The binder covers two neighboring patches on a DUF1905 domain-containing protein from Bacteroidota. One is a set of strands and loops with exposed hydrophobic side chains, met mainly by the binder's third helix. The other is a lysine-rich helical region, met mainly by the following loop and fourth helix.

Target sequence: MKFKTTIFQRGNNLGIEVPEAVIEQLGAGKRPPVLVEIKNHSYRSTVGVMEGKFLIPLSSEHRKNVQVVGGETVEVNIDLDEQPRTVELPETLSARLKDNEIAKEFFDTLAPSNKKKIVALIETAKTEETLTKRLEKIIADLNHKIKP

Starting minibinder, 94 residues: MTEEERNEEIMRLIARDLIPILEEEGGKYTSKRLMKMAKEILDKHGIEFTPQLKSYFVFTLFQINMEITGEPDPEGENPLSAKVLIHMFEKALQ

Structure prediction before any mutation:
């Protein structure tokens, strides 16, 4: 679905405002997963609700490819993202899960958002020592069925 | 200095002061708790936490939740790791 909208800005954060009519026409609730196309760049995101508006965040990563400013009117295309929500696991995590059956079984029951919290702990580790310590704690917590 | 530039500088101040607190205490933090901490930081600097500044920080937390979990946190009750939050606030200061 194509529409024109104004880029929402608060501080250093930019968002794409989605008209309510477009949300209703998508027919998947107020916070649908979407595939966004803007200025010939595409990315996956989720619609959020903030300040009575429907907003799609335009993170710093995507801003490198999309040169917009707050208050700019742009044409946006969005569609429902119908692919299953899967979480891509770092090899370091998947290797440890293979060796820990109880931890793997519990990990597989976690919602995608909780799986992403675990991945974020691994991806934000700046040293191999920190990564090893975080992996050990993650596996220990999973073996005891402790959520992230 | 424009109002927007002042508000951006205040957002950087909040992030800058949050980082050492998160480093010292560790643990997990909700958006609700982070909002309260931001108010305490601004009170120490004699800065009023106006509705506009609250809106700026709420949007920052919205973006952080989306990046960490892929989901919005409308109730502000989803706990996030201090370790990951430090990373996100350091990134916001760049």

All structures and binding outcomes here come from prediction, and none from measurement. Each trial makes one or more replacements in the template, the best binder so far, and is compared with it.

## Trial 1: E4->Q

Binder E4, in helix 1, only grazes target G11. With glutamine, computed binding goes down sharply, and the model finds no reliable placement for the binder. The lost negative charge may matter against this basic surface, but the contacts do not explain so large an effect.

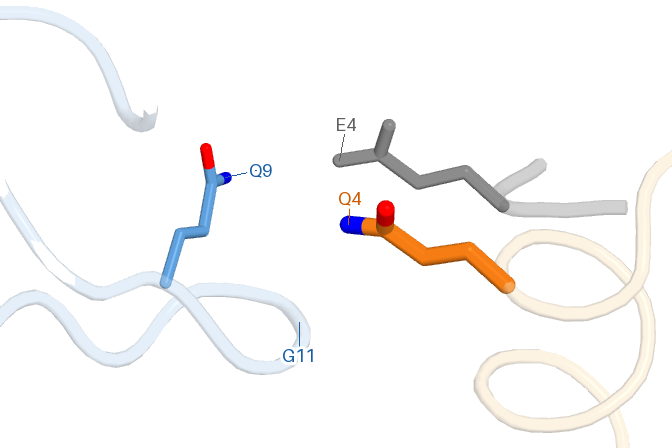
E4->Q near target Q9 and G11, with the old side chain gray, the new one orange and target residues blue. Each close-up shows one of several predicted models, with close polar atoms joined by dashes; some don't hold up in repeat predictions, and the text doesn't count them.

## Trial 2: Y56->N

Binder Y56, in helix 3, rests against target R10 and G11. The modelled interaction gets much stronger, and this variant becomes the template. N56 only brushes that region, while binder E8 gains a hydrogen bond to target N12 and binder I68 meets target K117. Removing the bulky ring may let the binder seat better.

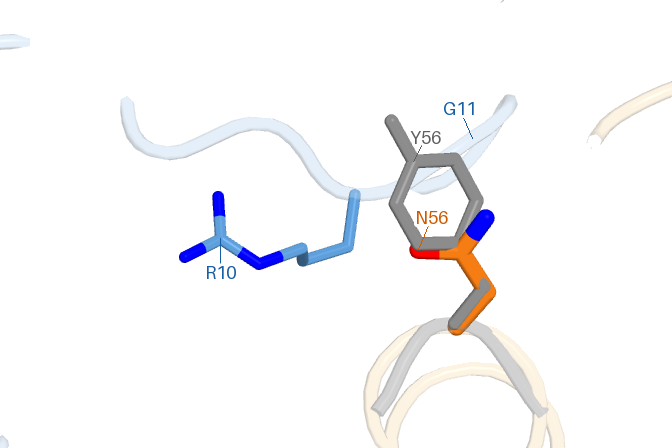
Y56->N beside target R10 and G11.

## Trial 3: T69->Q/P79->Y

Binder T69 ends helix 3 against target S113 and K117, and the backbone of binder loop residue P79 hydrogen-bonds to the same lysine. The pair is predicted to be strongly deleterious. No dependable complex emerges. A longer side chain or a loop freed of proline's constraint could each disturb the fit.

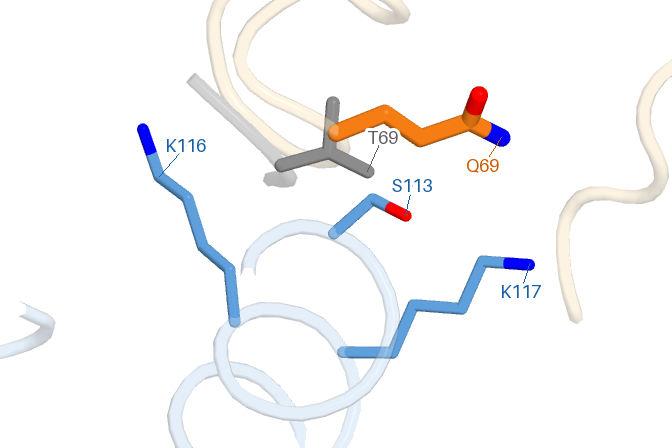
T69->Q with target S113, K116 and K117.

## Trial 4: F62->R/E90->S

Binder F62, in helix 3, lies across target G48, M50, L55 and P57, while binder E90, in helix 4, forms a salt bridge with target K126. By the model, this variant is far less likely to bind. Its placement is uncertain. Putting charge on a hydrophobic patch and removing an ion pair are both plausible costs.

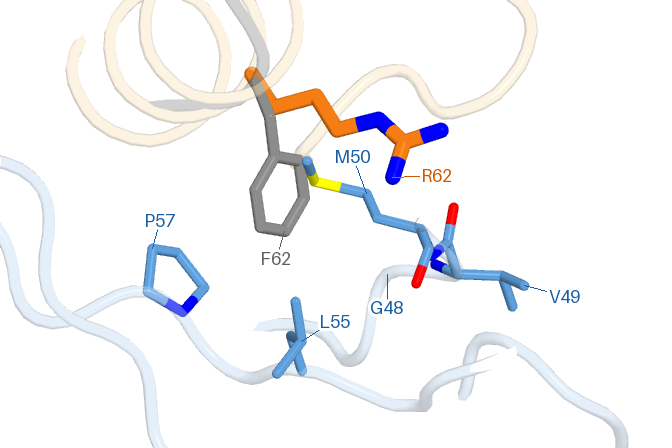
F62->R, overlaid on the template's pose, with target G48, M50, L55 and P57.

## Trial 5: E67->F

In helix 3, binder E67 touches target S59. Phenylalanine is computed to be highly unfavorable. The model cannot settle on a bound arrangement, perhaps because a large nonpolar ring suits this polar spot poorly.

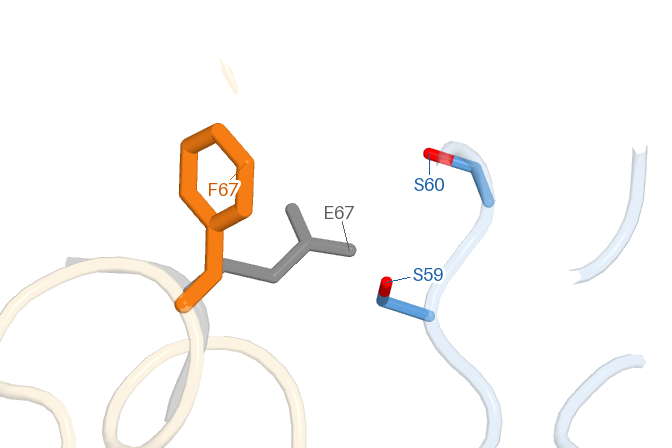
E67->F, overlaid on the template's pose, near target S59 and S60.

## Trial 6: E71->D/V84->L

Binder loop residue E71 skims target S113, and binder V84, in helix 4, sits against target A120 and L121. Computed binding goes down. L84 keeps the same partners and D71 grazes target T46. Although contacts form elsewhere, binder F62 loses target M50, and binder M66 and G70 lose target T46, suggesting that one or both replacements shift helix 3.

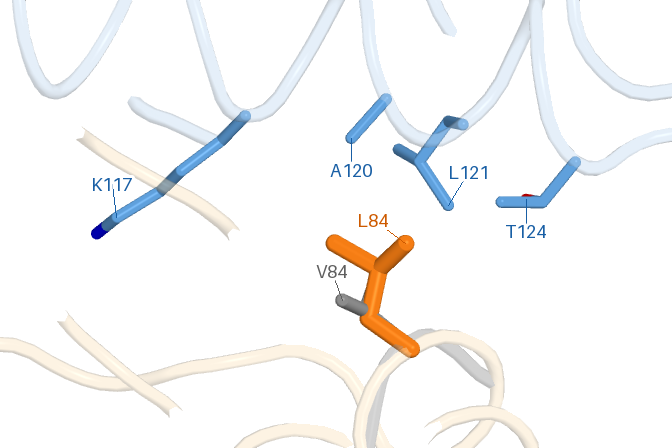
V84->L facing target K117, A120, L121 and T124.

## Trial 7: S81->F/K83->E

Binder S81, in the loop, scarcely reaches target L121. Binder K83, in helix 4, touches target L121 and R134, bringing two positive charges close. The pair is predicted to be beneficial and joins the template. F81 nestles against target K117, L121 and P148, while E83 keeps the lysine's partners. Added nonpolar contact and relief of repulsion may both help, though their shares are unknown.

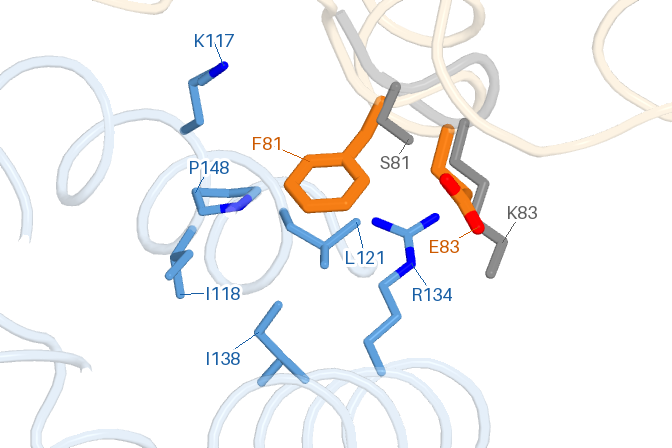
S81->F/K83->E among target K117, L121, R134 and P148.

## Trial 8: V84->H

Binder V84, against target A120 and L121, now changes alone. The modelled interaction gets weaker. Histidine hydrogen-bonds to the backbone of target K117 and L121, but binder F81 loses its contact with that lysine. The new bonds may not repay the cost of burying a larger, polar ring.

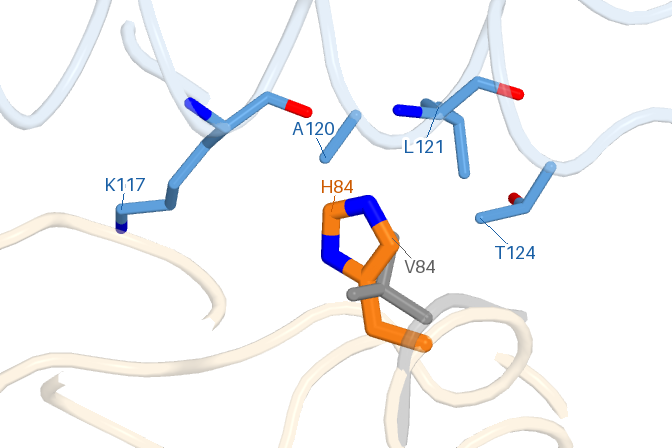
V84->H beside target K117, A120 and L121.

## Trial 9: S55->D/V58->A

In helix 3, binder S55 hydrogen-bonds to target R10 and E51, and binder V58 leans on target M50. The combination is computed to be unfavorable. D55 loses both bonds and puts its negative charge beside target E51, a likely penalty. A58 hardly reaches the methionine, but its effect cannot be separated.

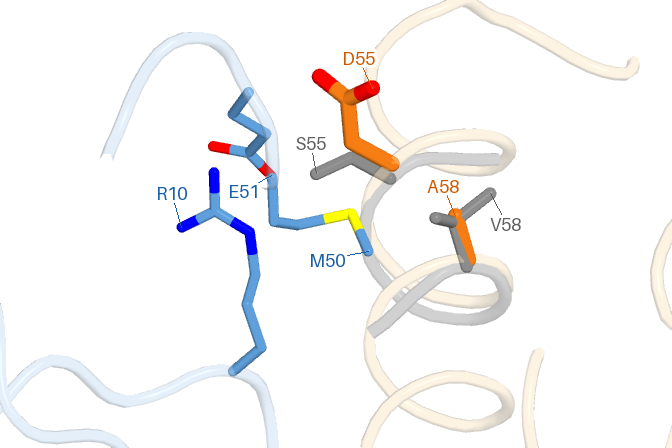
S55->D/V58->A with target R10, M50 and E51.

## Trial 10: V58->G/T60->L

Binder V58 contacts target M50, and binder T60, also in helix 3, hydrogen-bonds to target N13. Computed binding goes up, and both replacements are carried forward. Each new residue only grazes its partner, while binder Q63 gains target P57 and binder F59 loses target L55. The helix may settle differently, but these contacts do not clearly explain the gain.

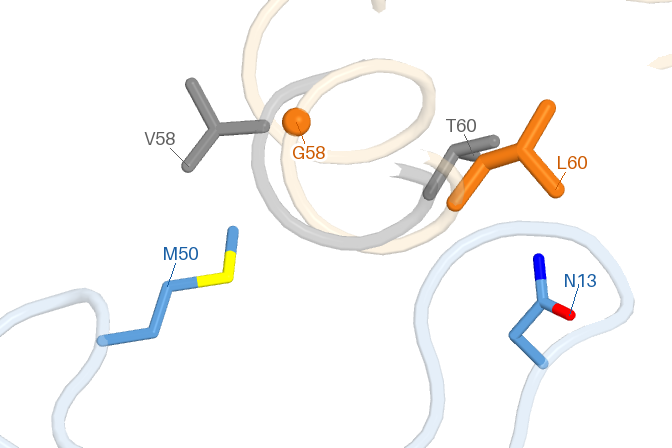
V58->G/T60->L near target M50 and N13.

## Trial 11: G58->N/L80->K

Binder G58 lightly touches target M50, as binder loop residue L80 does target K117. The model rates this variant much less likely to bind. N58 presses on the methionine, K80 has no stable partner, and binder K28 and Q63 lose contacts with target K147 and N13, respectively. Crowding at position 58 or another positive charge near the target's lysines could be responsible.

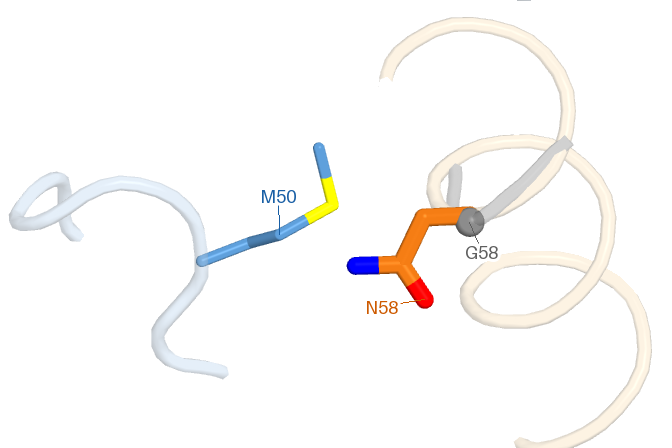
G58->N beside target M50.

## Trial 12: Q63->N/V84->W

Binder Q63, in helix 3, contacts target N13 and P57 and hydrogen-bonds to the backbone of target L14. Binder V84 rests on target A120 and L121. Together the replacements are predicted to be deleterious. N63 bonds only to target N13, and W84 trades target L121 for T124. The amide may be too short, the ring too large, or both.

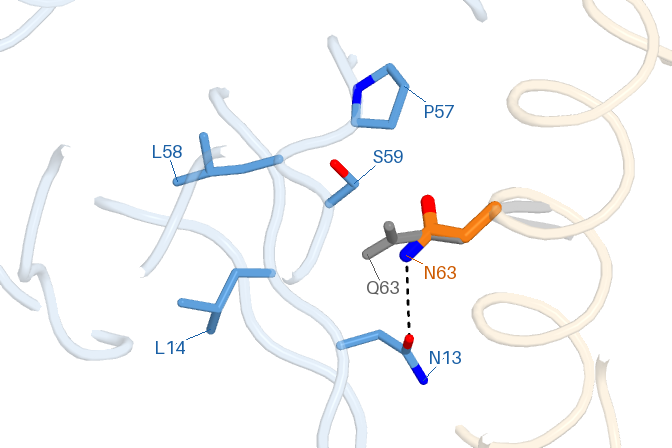
Q63->N with target N13, L14 and P57.

## Trial 13: F62->M

Binder F62 spans target G48, M50, L55 and P57. Methionine is predicted to be roughly neutral, and the template keeps phenylalanine. M62 holds target M50 and P57, while binder F59 picks up target L55. A flexible hydrophobic side chain seems adequate, perhaps because its neighbor compensates.

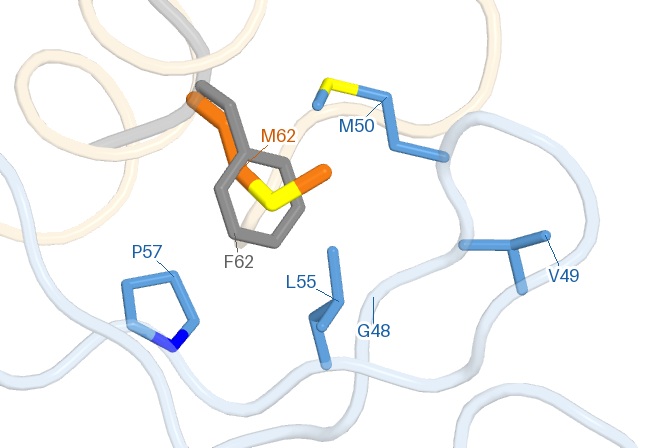
F62->M over target G48, M50, L55 and P57.

## Trial 14: N56->Y/P74->Y

In the current template, binder N56 hydrogen-bonds to the backbone of target G11, and binder loop residue P74 touches target R31. The modelled interaction gets far weaker. Y56 again lies on target R10 and G11, Y74 adds target V49, and binder I68 loses target K117. Given trial 2, tyrosine at 56 is a likely cause, though Y74 may contribute.

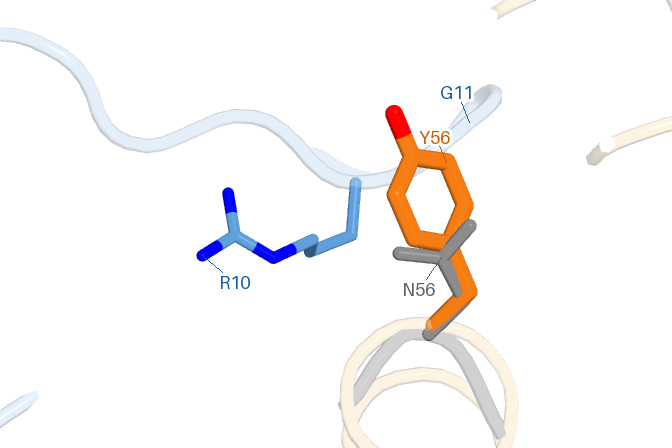
N56->Y next to target R10 and G11.

## Trial 15: E71->F/F81->N

In the binder's loop, E71 brushes target T46 and S113, while F81 lies against target K117, L121 and P148. Computed binding goes down. F71 makes little contact, and N81 retains only target L121. Losing the ring at 81 is a plausible cost, as is losing the charge at 71.

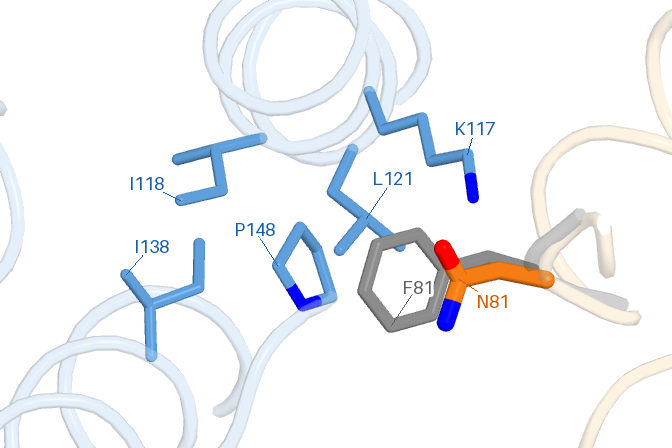
F81->N among target K117, L121 and P148.

## What the target wants

The best design of the series carries Y56->N/V58->G/T60->L/S81->F/K83->E. Its interface is modelled with confidence, and its computed binding is far stronger than that of the start.

Its sequence: MTEEERNEEIMRLIARDLIPILEEEGGKYTSKRLMKMAKEILDKHGIEFTPQLKSNFGFLLFQINMEITGEPDPEGENPLFAEVLIHMFEKALQ

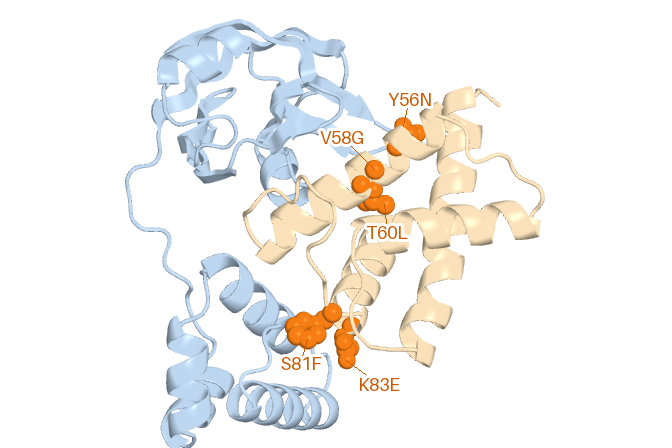
The whole final complex, with the target pale blue, the binder pale orange and side chains that differ from the start as orange spheres.

On the target's strands, the predictions favor a hydrophobic face made of binder F59, F62 and M66, with methionine tolerated at 62. Around it they favor uncharged hydrogen bonders: S55 for target R10 and E51, N56 for the backbone of target G11, and Q63 for that of target L14. Binder G58 and L60 are favored as a pair.

On the target's helical patch, the predictions favor an aromatic ring at binder position 81, a compact valine at 84, and glutamates at 83 and 90 facing target R134 and K126. Binder I68, T69, N78 and P79 surround target K117. Several of these preferences rest on paired replacements or on contacts alone, so they are tentative.

Single replacements in the binder argue against tyrosine at 56, histidine at 84, glutamine at 4 and phenylalanine at 67. Paired ones suggest avoiding negative charge at 55, positive charge at 62 or 80, and extra bulk at 84. Overall, the predictions favor side chains matched in size and charge to their surroundings over those that merely touch more of the target.